User: The target is a BlaI/MecI/CopY family transcriptional regulator from Bacteria, and the binder is a 69-residue minibinder.
Target sequence: MARPEIRLHEGELNVMELLWANKVLAARDISKIIKEYIGWEKNTTYTVIKRLIDKGAIKREDPGFLCRAAISKRTVQNIETKALLDKLYNGSLSTFLADYLKNQDLNRAEILELERILSEQRF
Starting binder sequence: DETAEKVDAYLARWFDDDSLERIAAVLSRRGGKASPAARRLVRRIRRSLARRAKLRALLRRYGGKGFDQ

Here is the predicted structure of the unmutated complex.
Amino acid sequence: MARPEIRLHEGELNVMELLWANKVLAARDISKIIKEYIGWEKNTTYTVIKRLIDKGAIKREDPGFLCRAAISKRTVQNIETKALLDKLYNGSLSTFLADYLKNQDLNRAEILELERILSEQRF
Amino acid sequence: DETAEKVDAYLARWFDDDSLERIAAVLSRRGGKASPAARRLVRRIRRSLARRAKLRALLRRYGGKGFDQ
Repeated sequence: MARPEIRLHEGELNVMELLWANKVLAARDISKIIKEYIGWEKNTTYTVIKRLIDKGAIKREDPGFLCRAAISKRTVQNIETKALLDKLYNGSLSTFLADYLKNQDLNRAEILELERILSEQRF
Repeated sequence: DETAEKVDAYLARWFDDDSLERIAAVLSRRGGKASPAARRLVRRIRRSLARRAKLRALLRRYGGKGFDQ
């Protein structure tokens, strides 16, 4: 039922982004897309895919080295939100983001508009 | 600082395109008078939106290459 808390680095997230956007991709196709998307060579991409499999974020299906996300985008987002809040805030992420953006020398109307945008996001 | 980078990265990765466009629009109204932090965030948002568009185009090009019929 519950997976261990999975912490993913930016490169790993870029790979997962592909799988969340597509249901299944062969590793060779992931490698082609990733090369054009962020410039990694094939060996780097395969190393990252295998690491994601070991972490339980990707499920490998054979034959063909097919890759499927084993953890949802929402679950990873929730883990990242918790990590952001654990250090600094016991409150709402949208309240923190609103306070952060207020310090950008904005007038009241701009601040209210930003607060609306932030509150519309699911957290 | 490190906290600001984490917040900017979080926004750029997890907020949807409409929200990011609206945030960037608000922050861009001041042009050259915007704070360095606001300018940094706008650049990061623009970069993220461009990367998302590129990814969608790439996936369209490689779409349908899965093994199932």
Structures and outcomes here are all computed, not measured, so read every statement about binding as a prediction from a model. Take the candidate that combines K54H and L59T, both on the binder's helix 3. Do these mutations help or hurt?

Expert: They hurt, by prediction, and the parent stays as it was. In the parent, K54 hydrogen-bonds to the backbone of the target's E36, while L59 lies lightly against A21, N22, L25 and I33. In the candidate, neither new side chain is placed with confidence. Threonine is smaller and more polar than leucine, which may suit that mostly greasy patch less well, but the two mutations came together and the loss can't be divided between them.

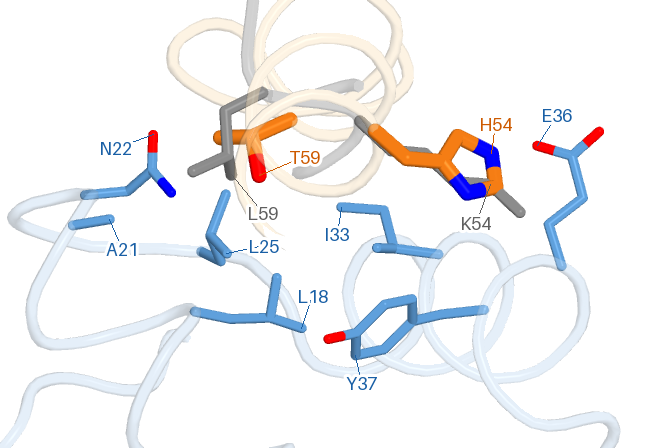
K54H and L59T on the binder, with old side chains in gray, new ones in orange and target residues including A21, L25, I33 and E36 in blue. Here and below, any dashes link polar atoms that lie close in one sampled model; the text goes by what most predictions agree on, which may be fewer bonds.

User: Next, L55R, also on helix 3. Is binding better after it, or not?

Expert: Better, yes, according to the model, so L55R is carried forward into the parent. L55 packs against the target's E17, L18 and Y37. R55 keeps all three of those contacts and adds a salt bridge to E17. Nearby, the binder's L59 now packs on L18 and N22. The likely reason is charge: arginine's long chain can still cover L18 and Y37 while its positive end answers the acidic E17, which leucine could not do.

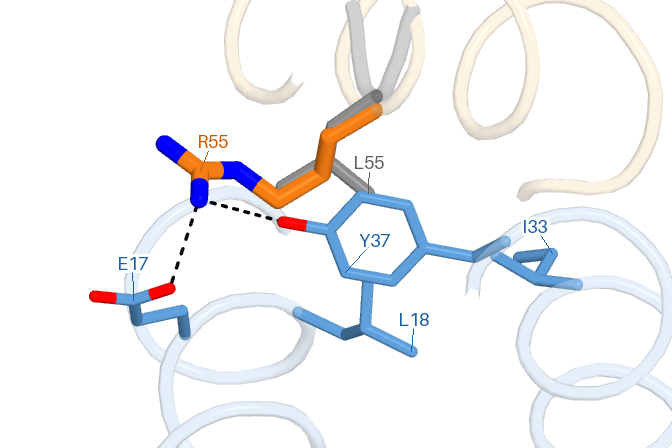
L55R beside the target's E17, L18, I33 and Y37.

User: Now a double candidate: W14Q at the end of helix 1 and F15N in the loop just after it. Is this variant worse at binding than the parent?

Expert: Yes, much worse in the prediction, and the parent is kept. W14 is packed among the target's L13, W20, K73, V76, Q77 and E80, and F15 sits against L97, L118, Q121 and F123. Neither replacement is confidently positioned. Both mutations swap a large aromatic ring for a small polar side chain, so a loss of buried greasy surface is the probable cause. Which of the two matters more can't be told from this candidate.

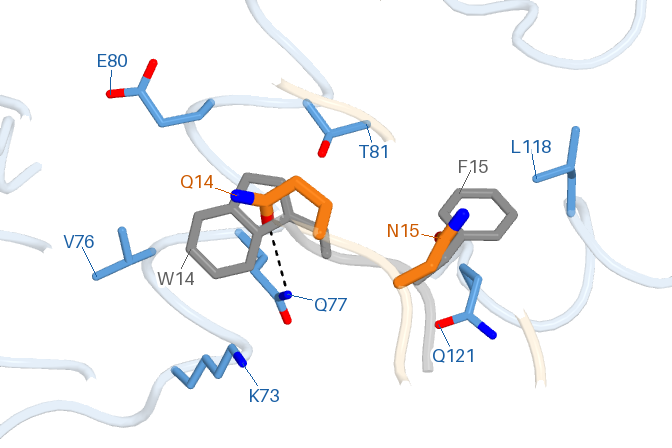
W14Q and F15N, with target residues including K73, V76, Q77, L118 and Q121.

User: What if the rings stay but get simpler? Y10F and W14F, both on helix 1: should I expect them to leave binding to the target intact, or change it?

Expert: Change it, for the worse, and by a large predicted margin. The parent is unchanged. Y10 hydrogen-bonds to the target's T81 and packs on T81, L84 and L93; W14 has the broad set of contacts described above. Neither phenylalanine is placed confidently. Phenylalanine is smaller than tryptophan, so it may fill W14's site poorly, but Y10F changed at the same time and this candidate alone can't say which mutation is responsible.

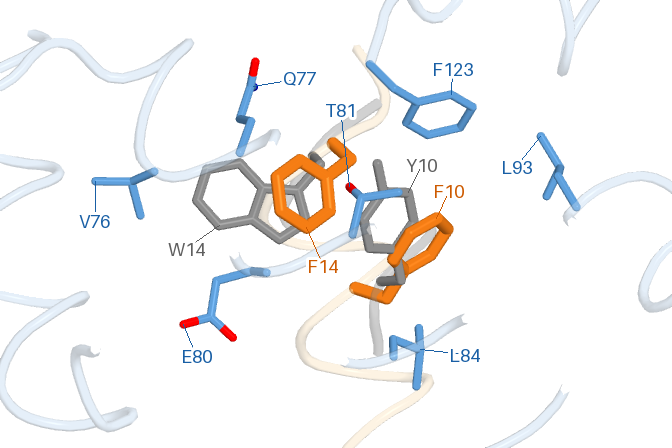
Y10F and W14F, with target residues including V76, Q77, T81, L84 and L93.

User: Briefly: R13M on helix 1 together with V26I on helix 2, and binding?

Expert: Impairs it, strongly, in the model, so the parent stays. R13 forms salt bridges with the target's E10 and E17, hydrogen-bonds to N14 and packs on L13. M13 only grazes L13, E17, K73 and Q77. I26 still packs on E110 and L114 and picks up L106, though it no longer packs on E113. Y10 also loses its hydrogen bond to T81. A plausible reason is that uncharged methionine can't answer two glutamates, but V26I could contribute too.

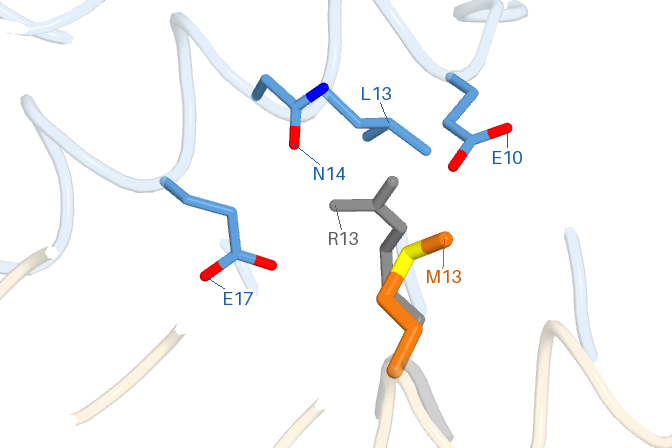
R13M beside the target's E10, L13, N14 and E17.

User: Does L41Q, on helix 3, help or hurt?

Expert: It helps, by prediction, and Q41 joins the parent. The contacts don't make the reason obvious. L41 only brushes the target's L101, and Q41 only brushes Y100. Elsewhere the exchanges run both ways: V7 gains packing on Y89, L11 on Y100 and L27 on Q104, while D8 loses its hydrogen bond to Y100, V26 its packing on L114 and R30 its packing on E110. Perhaps a polar side chain simply suits this lightly covered spot better than a greasy one.

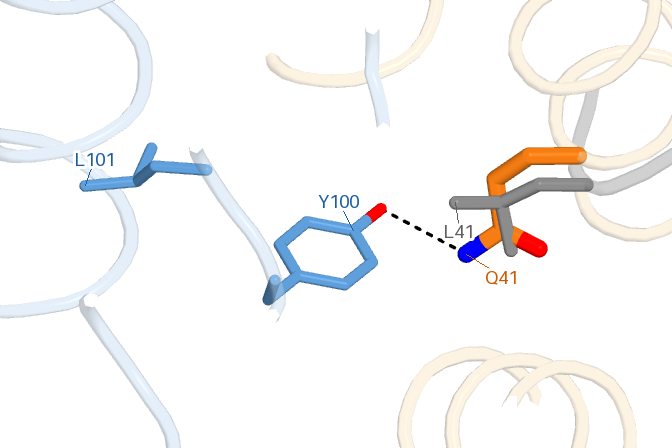
L41Q near the target's Y100 and L101.

User: The next candidate pairs W14Y on helix 1 with R51K on helix 3. Is binding better afterwards, or not?

Expert: Not. It's predicted to be worse, and the parent holds. Y14 still packs on the target's K73, Q77 and E80 and gains a hydrogen bond to E80, but it loses W14's packing on L13, W20 and V76. K51 packs on Y37, which R51 only skims along with N14 and I38. Tyrosine's smaller ring probably can't cover everything tryptophan does, and one added hydrogen bond doesn't appear to make up for it. R51K may have played a part.

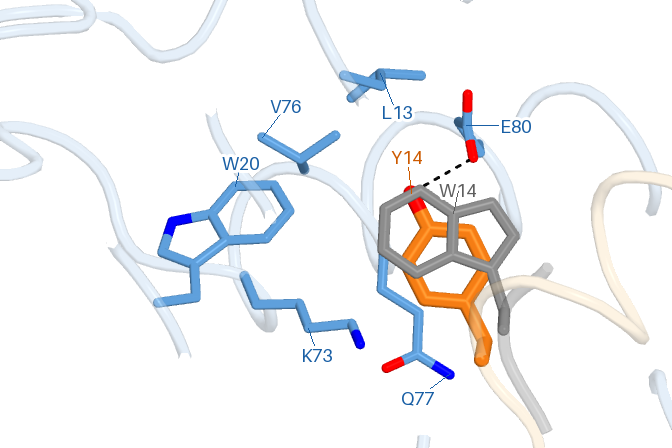
W14Y among the target's L13, W20, K73, V76, Q77 and E80.

User: Take Y10F by itself. Is that variant worse at binding than the parent?

Expert: No, the two are predicted to be comparable, and the parent is retained. F10 gives up the hydrogen bond to the target's T81 but still packs on T81 and L84, and now on E80 as well. The ring seems to matter more here than the hydroxyl. This also casts light on the earlier Y10F and W14F pair: since Y10F alone costs little, W14F, alone or in combination with it, is the likelier source of that large loss.

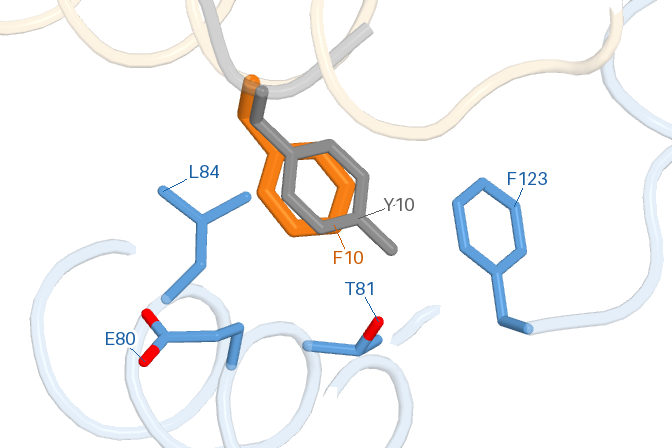
Y10F near the target's E80, T81, L84 and F123.

User: Back to position 41, now with Q41I. Should I expect it to leave binding intact, or change it?

Expert: Change it, for the worse, in the prediction, so glutamine stays in the parent. On contacts alone this is surprising: I41 packs on the target's Y100 and Q104, where Q41 barely reaches Y100. Other contacts shift in both directions, with V7 losing Y89 and T3 losing L88, while D8 regains its hydrogen bond to Y100. Both greasy side chains modelled at this position, leucine and isoleucine, score below glutamine, which fits a preference for polarity there.

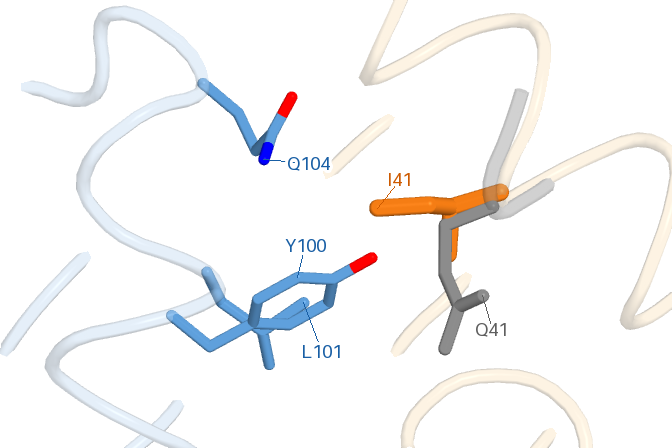
Q41I near the target's Y100, L101 and Q104.

User: Briefly: L11I, on helix 1, and binding?

Expert: No real effect is predicted, and the parent stays. Both L11 and I11 pack on the target's Y100. D8 regains a hydrogen bond to Y100, while L27 loses its packing on Q104. Leucine and isoleucine are similar in size and equally greasy, which probably explains why the swap is tolerated.

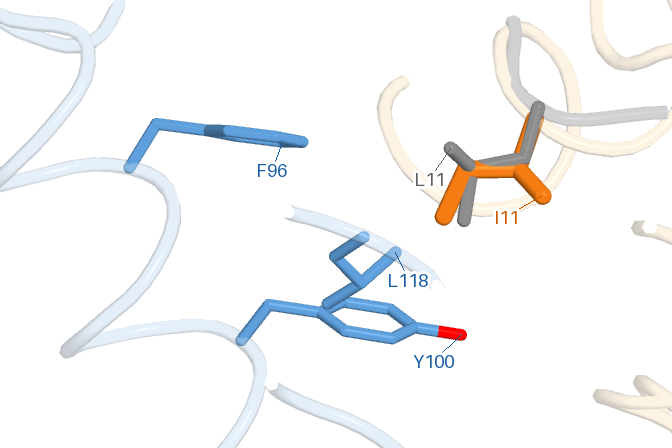
L11I near the target's F96, Y100 and L118.

User: Now R13N on helix 1 with F67W in the loop near the binder's end. Help or hurt?

Expert: Hurt, in the model, and the parent is kept. N13 merely touches the target's E10, so the salt bridges to E10 and E17, the hydrogen bond to N14 and the packing on L13 all go. W67, by contrast, packs on A26 and L66, where F67 had no steady contact. Asparagine is short and uncharged, so it likely can't replace what arginine does, and the new tryptophan contacts don't rescue the pair.

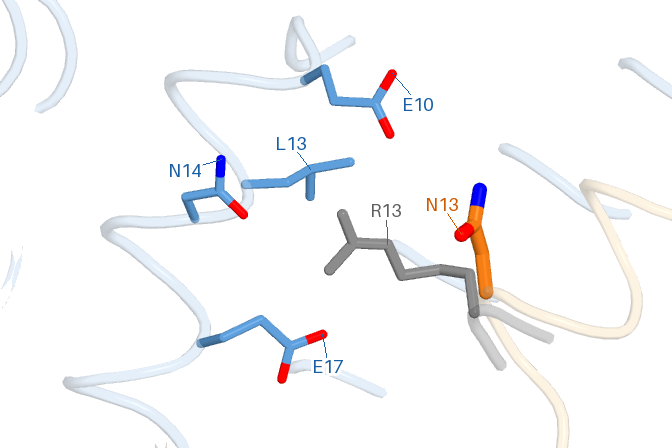
R13N beside the target's E10, L13, N14 and E17.

User: And R13Y together with R51Q? Is binding better after those, or not?

Expert: Not better; predicted to be about unchanged, so the parent stays. Y13 packs on the target's L13 and hydrogen-bonds to E17, though both of R13's salt bridges are gone. Q51 packs on Y37. Tyrosine is large and can both pack and hydrogen-bond, which may be why it copes at position 13 in a way methionine and asparagine did not in their pairings. A charge there looks useful but not strictly required.

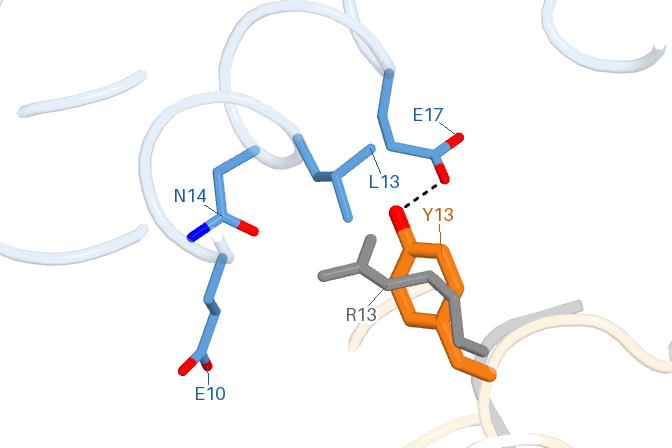
R13Y beside the target's E10, L13, N14 and E17.

User: Is the Y10R variant worse at binding than the parent?

Expert: Yes, far worse by prediction, and the parent is unchanged. R10 makes salt bridges with the target's E10 and E80 but loses Y10's packing on T81 and L84, along with the hydrogen bond to T81. W14 also loses its packing on L13 and V76. Since phenylalanine was tolerated here, the missing aromatic ring is the probable culprit, and two new salt bridges evidently don't compensate in the model.

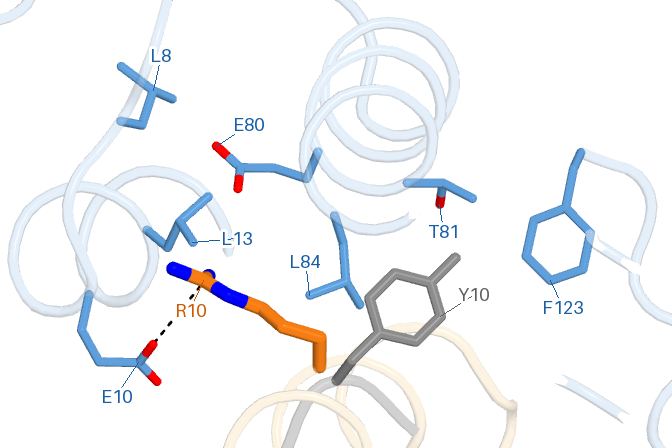
Y10R near the target's E10, L13, E80, T81 and L84.

User: Should I expect R51N, on helix 3, to leave binding intact, or change it?

Expert: Leave it intact, as far as the model can tell; the parent stays. R51 only skims the target's N14, Y37 and I38, whereas N51 packs on Y37. That extra contact brings no predicted gain. Because R51 had no salt bridge or hydrogen bond to the target, there was probably little to lose.

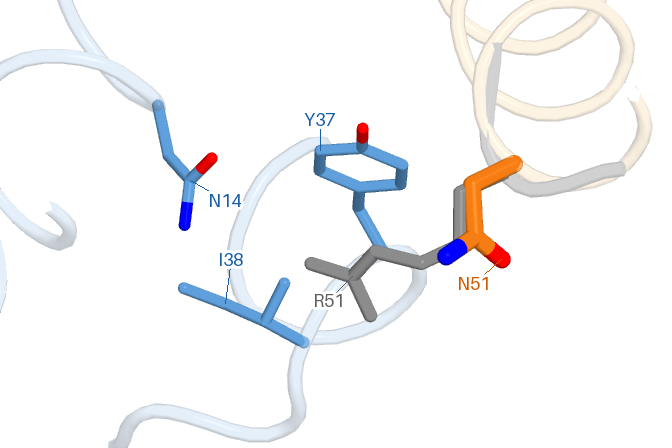
R51N near the target's N14, Y37 and I38.

User: Briefly: R30D, on helix 2, and binding?

Expert: No clear effect is predicted, and the parent is retained. That is unexpected from the contacts: R30 hydrogen-bonds to the backbone of the target's D105 and forms a salt bridge with E110, while D30 has no steady contact at all. The charge is reversed beside an acidic residue, yet the prediction barely moves. The contacts don't explain why.

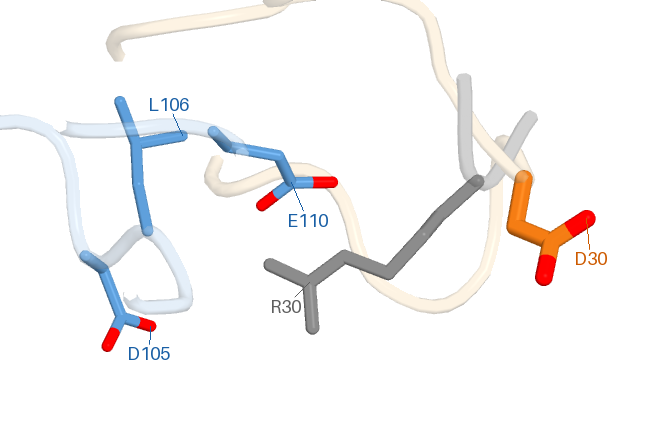
R30D near the target's D105, L106 and E110.

User: Then R30V at the same position. Does it help or hurt?

Expert: Neither, by prediction, so the parent remains. V30 just touches the target's E110, and the hydrogen bond to D105's backbone and the salt bridge are lost. With aspartate and valine both level with arginine, R30's polar contacts seem to add little to predicted binding, however convincing they look.

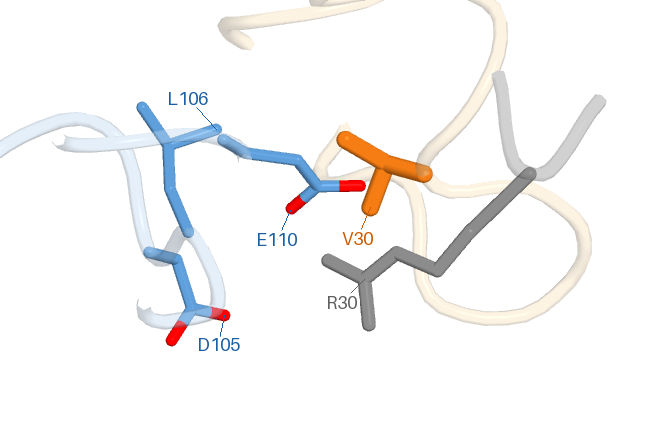
R30V near the target's D105, L106 and E110.

User: What about I23M, on helix 2? Is binding better, or not?

Expert: Not better; the model has it unchanged, and the parent stays. Both I23 and M23 pack on the target's L114 and I117. One greasy side chain replaces another and keeps the same neighbours, which likely accounts for the level result.

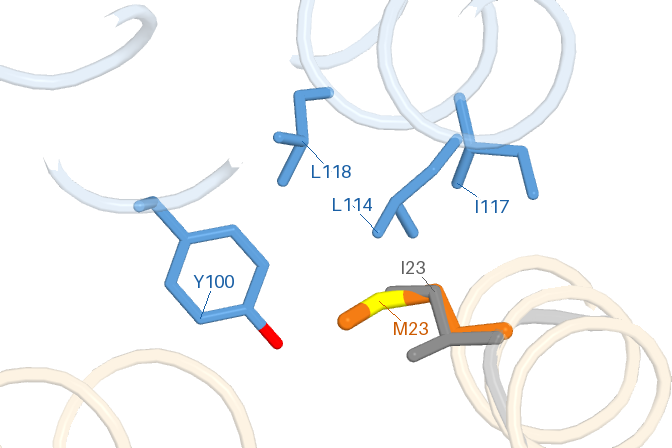
I23M near the target's Y100, L114, I117 and L118.

User: Now A37N and R51L, both on helix 3. Is this variant worse at binding than the parent?

Expert: No, it's predicted to be better, and both mutations are carried forward. N37 makes the same light contact with the target's N103 and Q104 that A37 did. L51 packs on Y37, and the binder's F67 now packs on V24. Leucine's greasy side chain may suit Y37's ring, but asparagine at 51 also packed on Y37 without any gain, so packing there can't be the whole story. A37N may share the credit.

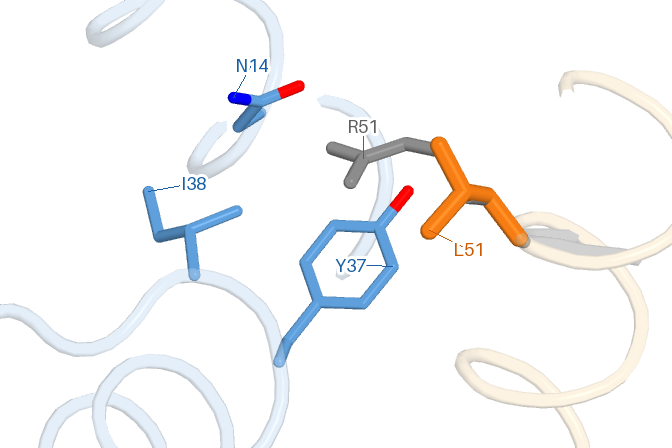
R51L near the target's N14, Y37 and I38.

User: Which design comes out on top, then?

Expert: This last candidate, which differs from the starting design by A37N, L41Q, R51L and L55R. Its predicted binding is far better than the start's, and its interface is modelled with confidence. Whether it binds in reality is unknown.
Final binder sequence: DETAEKVDAYLARWFDDDSLERIAAVLSRRGGKASPNARRQVRRIRRSLALRAKRRALLRRYGGKGFDQ

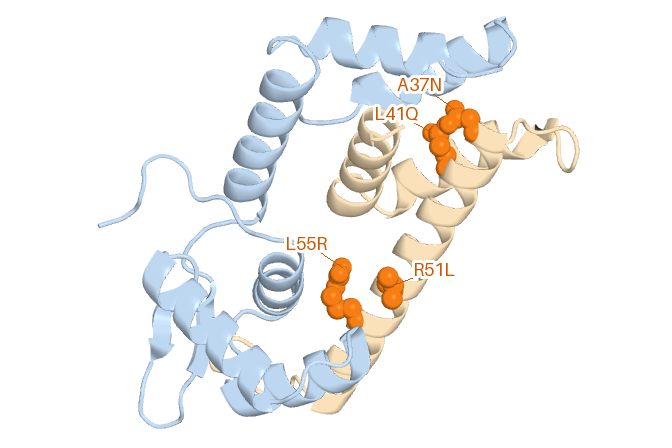
The whole final complex, with the target in pale blue, the binder in pale orange and the side chains at A37N, L41Q, R51L and L55R as orange spheres.

User: So what does this target want from a binder?

Expert: The predictions favor a large aromatic anchor at binder position 14, against the target's L13, W20, K73, V76, Q77 and E80. Tryptophan outdid glutamine, phenylalanine and tyrosine, though each was tried alongside another mutation. Position 10 wants an aromatic ring over T81 and L84: phenylalanine serves about as well as tyrosine, but arginine is strongly disfavored despite its salt bridges.

Near the target's acidic E10 and E17, arginine at 55 is favored over leucine. At 13, arginine is a sound choice and tyrosine looks tolerable; methionine and asparagine are best avoided, with some doubt because their partners changed too.

At 41, glutamine is favored over leucine and isoleucine. Position 51 is forgiving: asparagine is neutral, and leucine appears in the best design, though its share of the gain is unproven. Positions 11 and 23 accept a swap between greasy side chains; polar ones weren't tried there. Position 30 tolerates even a reversed charge.

The broader lesson is to protect the aromatic packing first, add positive charge where it meets glutamates without giving up packing, and not to judge a mutation by its number of new contacts.